Substitution by substitution: a nanobody against a thrombospondin type 1 domain protein

The target is a thrombospondin type 1 domain protein from Strongyloidea.

Target sequence: MGTKMKSDSAWVTWSEWSTCSDECGSCGVRRRTRICLTKFPQCTCSGDSTTIEFCNVEICRYPRTPCCYNFQVSSYYGRFACLENGPFLKRVGVN

Starting nanobody, numbered sequentially along the chain: QVQLVESGGGLVQAGGSLRLSCAASGSISGIIAMGWYRQAPGKQRELVAAIFDGDITKYADSVKGRFTISRDNAKNTVYLQMNSLKPGDTAVYYCNLIKKTSGGGDRYWGQGTQVTVSS

Predicted complex (target, then binder):
């Protein structure tokens, strides 16, 4: 049986995000999961069953450094946020 | 203090493969993620791939399906298997490590290894 059978597999809706592991500065991470439902055990879904992202992007207050991991302080929807060029941090609310 | 040592770069023809390695040593408790960035001449350094605790991976769109990041936790080493290489993959590839500290979190870089893909 093949591994990519469209009618024989489907993703369940993503779980809720986990609690972020830190409160500011893009210092924390959160994760969510989904299950691939298949008719046959050898079939799979395309894509990932788990994803992770940095979270709580607002800058930290003194005495903490504003951003962890050398994320850059940037303007984001009228507030300061810790962002990076690349796939680690994605804009919230983008449709 | 964290030291990162990359290896595995070189010259390869388009369509070829390379495997990069990066070994971490020193004060390596609290690791959040390890990964690879690259920088081509005249461009900013960009994320290529990262692996987080629990072996959750992220990839730049330009490398998905061609590159695979993996980790050997016993050796504190991360690998980047690069397949179907294109001239646009030519860059210096930098190992990166992110860890939590009591003051927040730190990021560390290797010295870089050159990857050159000829057409």
């Amino acid at each position: 049986m093949g591994t990519k059978m469209k009618s024989d597999s489907a993703w369940v809706t993503w779980s809720e995000w986990s609690t972020c592991s830190d409160e500011c500065g893009s210092c924390g991470v959160r994760r969510r999961t989904r299950i691939c439902l298949t008719k046959f055990p050898q079939c799979t879904c395309s894509g990932d069953s788990t994803t992770i992202e940095f979270c709580n992007v607002e800058i930290c207050r003194y005495p903490r450094t504003p951003c962890c991991y050398n994320f850059q302080v940037s303007s984001y929807y009228g507030r300061f946020a810790c962002l990076e060029n690349g796939p680690f941090l994605k804009r919230v609310g983008v449709n | 203090q964290v030291q990162l040592v990359e290896s595995g770069g070189g010259l390869v023809q388009a369509g070829g493969s390379l495997r990069l390695s990066c070994a971490a040593s020193g004060s390596i408790s609290g690791i959040i993620a390890m990964g690879w960035y690259r920088q081509a001449p005249g461009k900013q350094r960009e994320l290529v791939a990262a692996i987080f605790d629990g072996d959750i991976t992220k990839y730049a769109d330009s490398v998905k399906g061609r590159f695979t990041i993996s980790r050997d936790n016993a050796k504190n080493t991360v690998y980047l298997q690069m397949n179907s290489l294109k001239p646009g993959d030519t860059a210096v590839y930098y190992c990166n490590l992110i860890k939590k500290t009591s003051g927040g979190g730190d990021r560390y870089w290797g010295q870089g290894t050159q990857v050159t893909v000829s057409s």

All structures and changes in binding described here come from computation, not measurement.

1. Q: Would dropping the binder substitution K100→M from the panel mean missing a better binder? A: No, drop it; predicted binding declines sharply. In the starting design, K100 in the binder's CDR3 loop forms a salt bridge with target D22, while also lying near the positive charge of target R64. Methionine keeps a long, flexible side chain but has no charge, and the variant cannot be placed reliably on the target. The attraction to D22 may be worth more than any relief from repulsion by R64. The starting design remains the baseline, the best design so far.

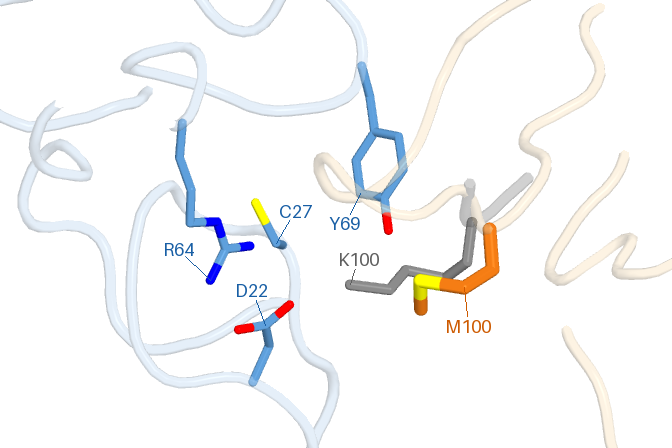
K100→M laid onto the baseline pose, with the old side chain in gray, the new one in orange and target D22, C27, R64 and Y69 in blue. In every panel, a dashed line is a polar contact in that particular model; the text goes by what most predictions agree on, which may be fewer bonds.

2. Q: Quick sanity check on K100→F: gain, loss, or wash? A: A large predicted loss. Phenylalanine offers a broad hydrophobic face, but a rigid, neutral ring cannot replace lysine's salt bridge to target D22. No convincing bound arrangement emerges, which suggests that extra nonpolar surface is a poor trade for the charge here.

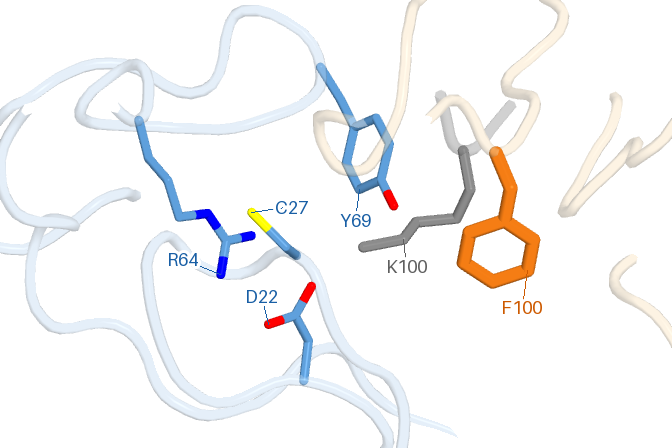
K100→F overlaid on the baseline pose, beside target D22, C27, R64 and Y69.

3. Q: Does G105→I together with D106→L weaken the interaction with the target? A: Yes, the modelled interaction is far weaker. Both positions are in CDR3, where G105 makes a backbone-to-backbone hydrogen bond with target Y69 and D106 only grazes that residue. With two bulky hydrophobic side chains in their place, the binder has no dependable pose. Losing glycine could disturb the backbone bond, although this pair alone cannot show which substitution does the damage.

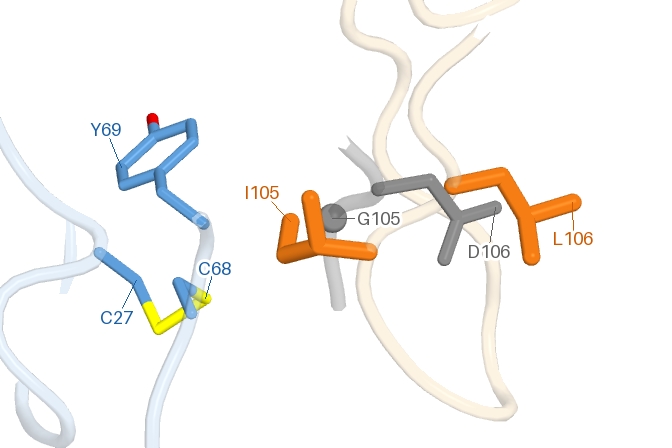
G105→I and D106→L with target C27, C68 and Y69.

4. Q: What's the binding verdict on G104→M? A: Indifferent: no real change is predicted. G104 in CDR3 brushes target R64 and C68, and methionine finds no lasting contact of its own. Elsewhere, binder I98 gains packing against target F54, and binder K100 against target D22 and Y69, but these additions bring no clear benefit. The substitution is not carried forward.

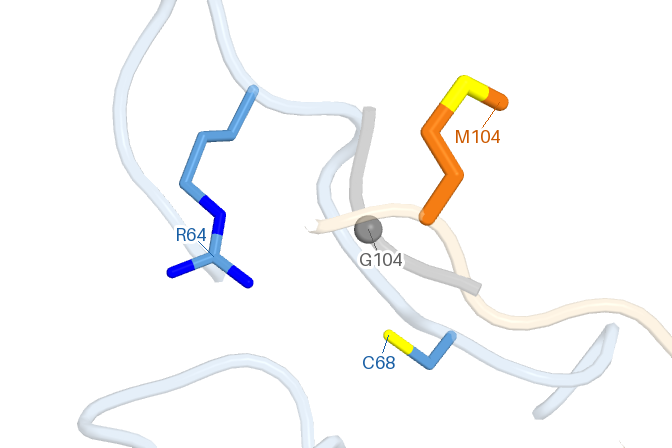
G104→M near target R64 and C68.

5. Q: Could you tell me whether I98→L improves affinity for the target? A: Yes, predicted affinity improves. I98 in CDR3 rests against target Y69, and leucine keeps that contact while also reaching target F54. The two side chains are the same size, but leucine branches one carbon farther from the backbone. That shape plausibly fits the two aromatic rings better without adding bulk. The variant with L98 becomes the baseline.

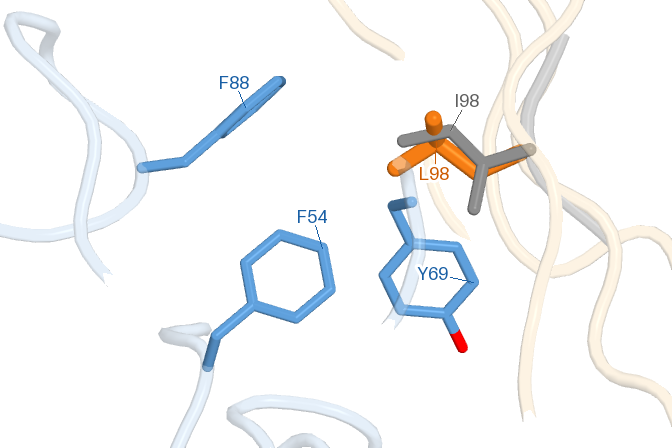
I98→L with target F54, Y69 and F88.

6. Q: If I leave L98→Y off the panel, am I missing a better binder? A: No, computed binding falls steeply. Binder L98 nestles against target F54 and Y69, and aromatic neighbours can be good partners for another ring. Tyrosine, however, is longer, stiffer and tipped with a polar hydroxyl, and the variant has no well-defined position on the target. The space probably suits a compact aliphatic group, so L98 stays.

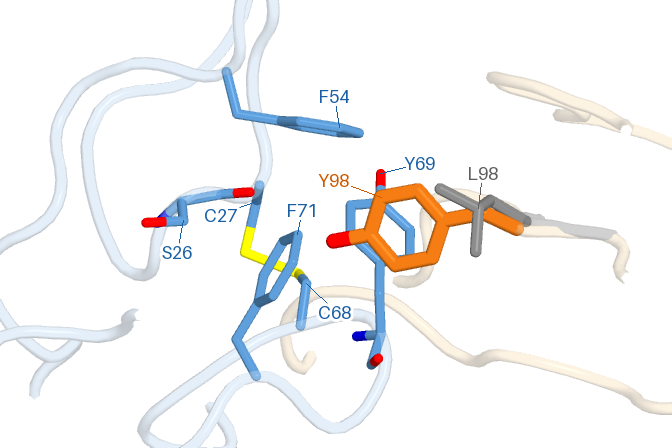
L98→Y placed on the baseline pose, among target residues including F54, Y69 and F71.

7. Q: Is I56→V plus D106→V a gain, a loss, or a wash? A: A wash, by prediction. I56 in CDR2 lies against target R31, T50, T51 and I52, all in strands. The shorter valine loses the packing on R31 but keeps the rest, while binder D53 gains a backbone hydrogen bond to R31, perhaps in compensation. In CDR3, V106 skims target Y69 just as aspartate does. Neither substitution is kept.

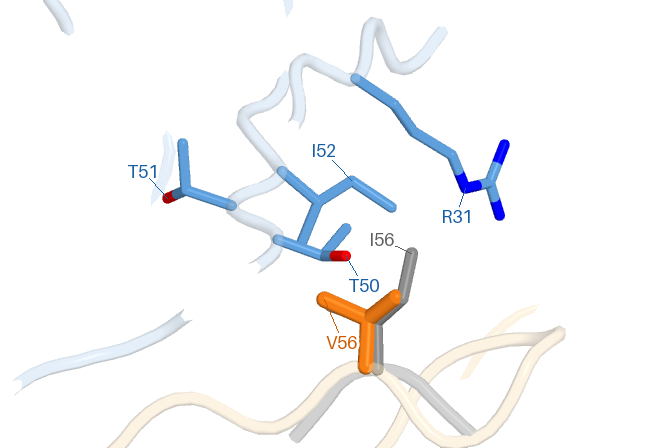
I56→V with target R31, T50, T51 and I52.

8. Q: Does G105→S loosen the binder's hold on the target? A: Yes, it is expected to loosen it greatly. Serine has the backbone groups needed for glycine's hydrogen bond to target Y69, yet even this small side chain leaves the complex without a credible pose. Glycine can adopt backbone angles that are costly for other residues, and it lets two chains approach closely. Either property could explain the result.

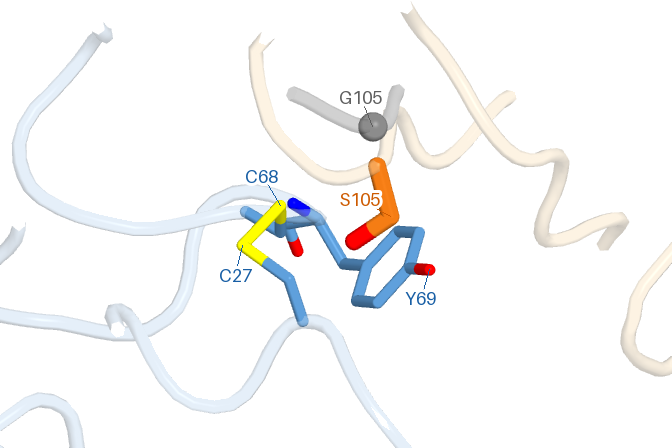
G105→S superimposed on the baseline pose, with target C27, C68 and Y69.

9. Q: What's the verdict on K100→R combined with G105→M? A: Unfavorable: much weaker predicted binding. In the baseline, binder K100 packs against target D22 and C27 as well as forming its salt bridge. Arginine preserves the charge in a broader group, while methionine adds a long side chain where the binder's backbone meets target Y69. The variant's placement is uncertain. Since G105 is already sensitive to serine, this result says little about arginine alone.

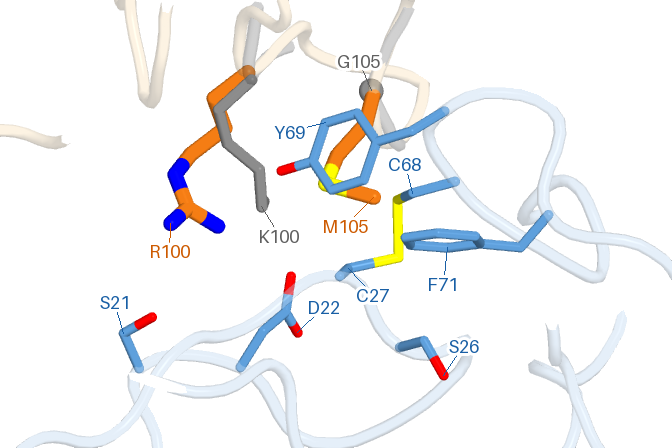
K100→R and G105→M laid onto the baseline pose, with target residues including D22, C27, C68 and Y69.

10. Q: I'd be obliged to know whether L98→W with G104→Y improves affinity. A: No, modelled affinity drops a long way. Tryptophan puts a double ring where leucine meets target F54 and Y69, and tyrosine replaces a glycine in light contact with target R64 and C68. There is no trustworthy pose from which to read new contacts. Crowding at binder position 98 would agree with the L98→Y result, but the two substitutions are not separated.

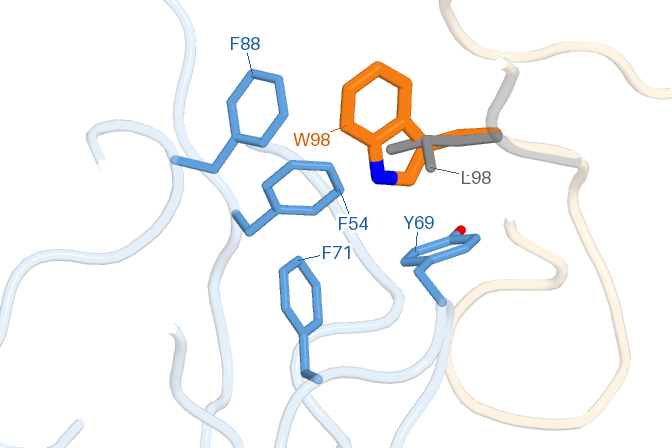
L98→W overlaid on the baseline pose, beside target F54, Y69, F71 and F88.

11. Q: Would skipping G105→D mean overlooking a better binder? A: No, skip it; predicted binding is far poorer. Aspartate brings a side chain and a negative charge to the backbone contact with target Y69, and no clear binding mode remains. Because neutral serine also fares badly, the loss of glycine is a simpler explanation than the charge.

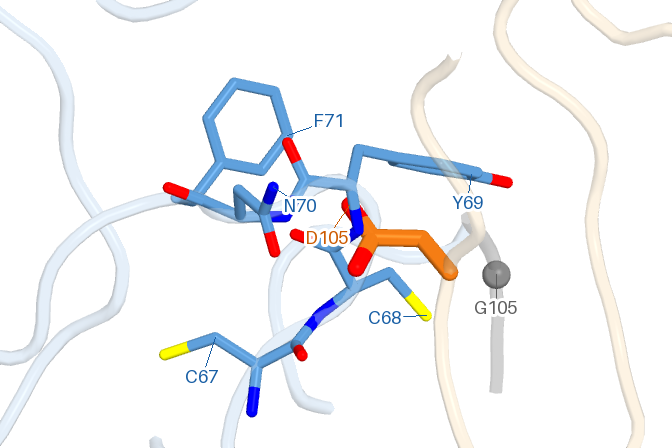
G105→D placed on the baseline pose, with target C67, C68, Y69, N70 and F71.

12. Q: Quick check on G105→I by itself: gain, loss, or wash? A: A heavy computed loss. Isoleucine branches right beside the backbone, which may obstruct the approach to target Y69, and the binder again cannot be positioned with confidence. This isolates half of variant 3: G105→I is enough to cause a large decline without D106→L.

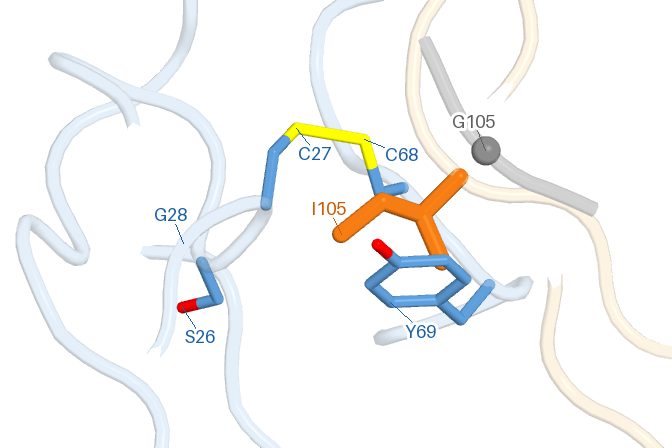
G105→I superimposed on the baseline pose, with target S26, C27, G28, C68 and Y69.

13. Q: Does G103→D weaken the interaction? A: No, the predicted interaction is essentially unaffected. G103 in CDR3 hydrogen-bonds through its backbone to target R64, and aspartate preserves that bond. An acid near an arginine might form a salt bridge, but none appears. This glycine seems more replaceable than binder G105, though the baseline keeps it.

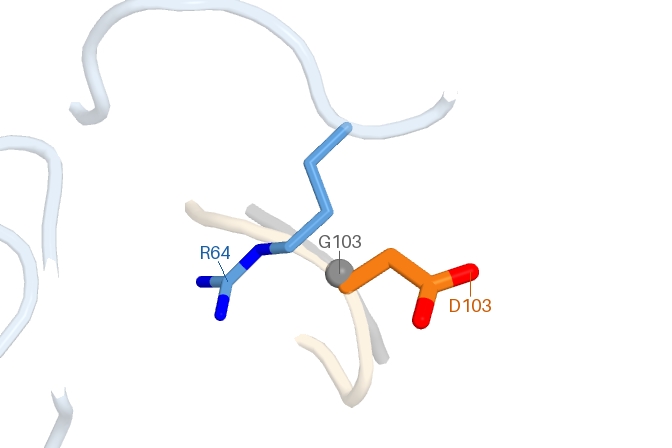
G103→D beside target R64.

14. Q: What's the binding verdict on K58→Q paired with L98→S? A: Unfavorable: binding is expected to be much weaker. K58 in CDR2 hydrogen-bonds to the backbone of target I52 and leans on target I52 and F88. Glutamine is shorter and neutral, while serine gives up most of the nonpolar surface that binder L98 presents to target F54 and Y69. The variant has no reliable pose, and either substitution, or both, could be responsible.

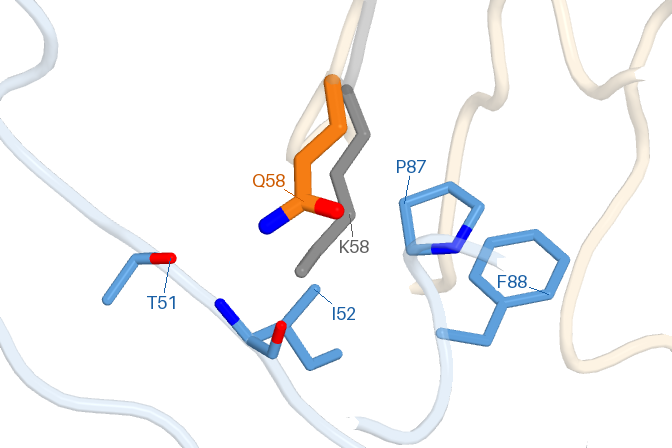
K58→Q laid onto the baseline pose, with target T51, I52, P87 and F88.

15. Q: Would you tell me whether K100→T improves affinity? A: No, predicted affinity drops sharply. Threonine is polar, but it lacks both the charge that pairs with target D22 and the long chain that lies against target D22 and C27. Its contacts cannot be assigned with confidence. Taken with methionine and phenylalanine, it suggests that length, bulk or polarity alone cannot stand in for lysine's charged tip.

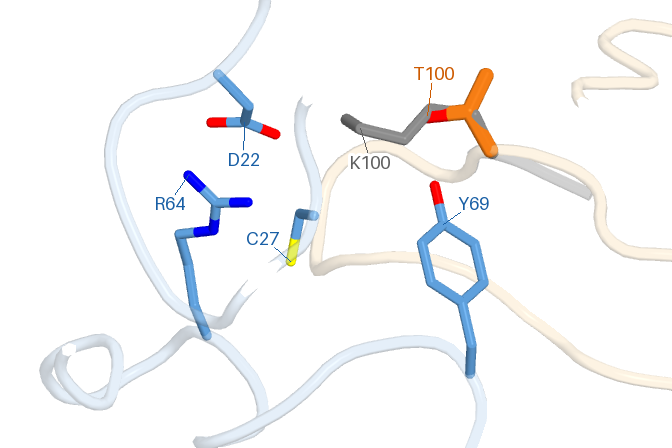
K100→T overlaid on the baseline pose, near target D22, C27, R64 and Y69.

16. Q: Suppose I drop A50→V with G105→P from the panel. Do I miss a better binder? A: No, modelled binding declines severely. A50 in CDR2 touches target F88, and valine would need more room there. Proline restricts the CDR3 backbone and removes its amide hydrogen at the position that bonds to target Y69. No convincing complex results. Proline is the likelier culprit given the other G105 variants, but valine's effect is not isolated.

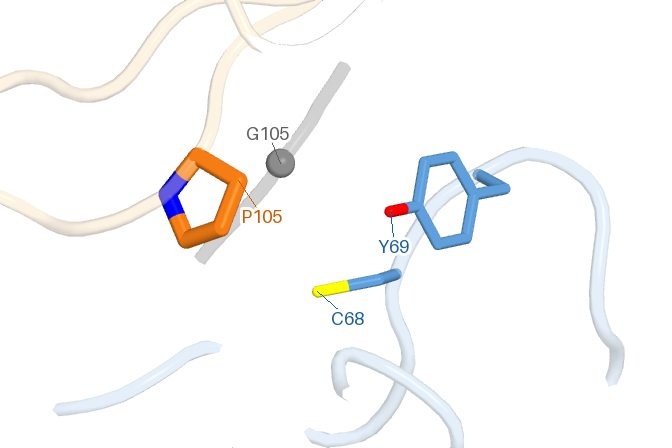
G105→P with target C68 and Y69.

17. Q: Gain, loss, or wash for G104→T together with D106→Y? A: A predicted gain. In CDR3, T104 retains glycine's glancing contact with target R64 and C68 and also brushes target T65. Y106, like the aspartate it replaces, only grazes target Y69. These faint contacts do not explain the improvement, and neither substitution can take the credit alone. Both join L98 in the new baseline.

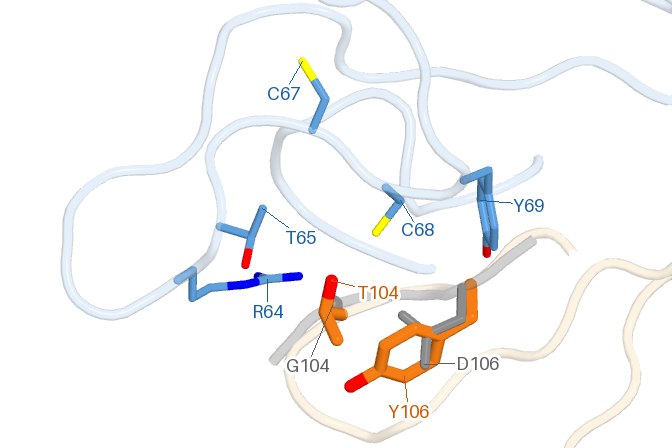
G104→T and D106→Y with target R64, T65, C67, C68 and Y69.

18. Q: Does G105→V weaken the interaction in this new baseline? A: Yes, the computed interaction weakens greatly. Now flanked by T104 and Y106, binder G105 still makes its backbone hydrogen bond to target Y69. With branched valine there, the binding mode becomes uncertain. The apparent need for glycine persists even after both of its neighbours change.

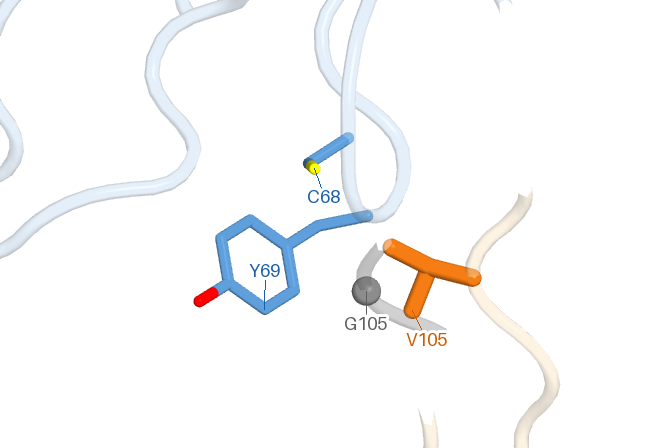
G105→V beside target C68 and Y69.

19. Q: What's the verdict on K58→L? A: Unfavorable: far weaker predicted binding. In this baseline, binder K58 hydrogen-bonds to target T51 and the backbone of target I52, and also packs against I52. Leucine can offer hydrophobic contact, but its side chain cannot donate a hydrogen bond, and no dependable pose is found. This target strand probably favors lysine's reach and polar end, so K58 stays.

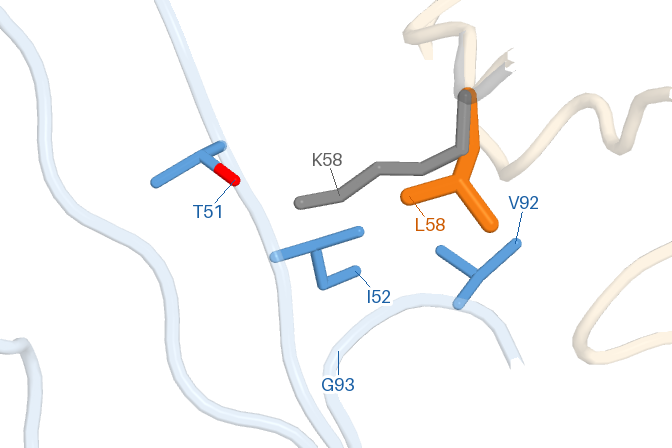
K58→L placed on the baseline pose, with target T51, I52, V92 and G93.

The best design overall is variant 17, which carries I98→L, G104→T and D106→Y. It is predicted to bind far better than the starting nanobody, with moderate confidence in the modelled interface.

Final sequence: QVQLVESGGGLVQAGGSLRLSCAASGSISGIIAMGWYRQAPGKQRELVAAIFDGDITKYADSVKGRFTISRDNAKNTVYLQMNSLKPGDTAVYYCNLLKKTSGTGYRYWGQGTQVTVSS

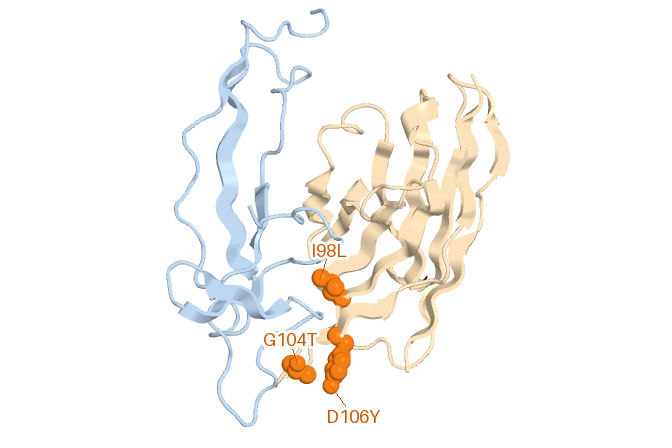
The whole final complex, with the target in pale blue, the binder in pale orange and the side chains that differ from the start as orange spheres.

So what does this target want from a binder? In CDR3, the predictions favor leucine at 98 against target F54 and Y69, lysine at 100 to pair with target D22, and glycine at 105, where the backbone bonds to target Y69. In CDR2, they favor lysine at 58, hydrogen-bonded to the target strand at T51 and I52. Binder I32 and R107 also meet target Y69, and binder F52 covers target I52 and F54, but these positions are never varied, so their preferences are unknown.

There appears to be more freedom at binder positions 56, 103, 104 and 106. Valine is tolerated at 56 and 106 together, as is aspartate at 103 or methionine at 104, and the predictions favor T104 and Y106 as a pair. They argue against replacing G105, even with something as small as serine, against a neutral residue at 100, and against leucine at 58. Large aromatic rings at 98 also look best avoided, with direct evidence for tyrosine and only a paired substitution for tryptophan.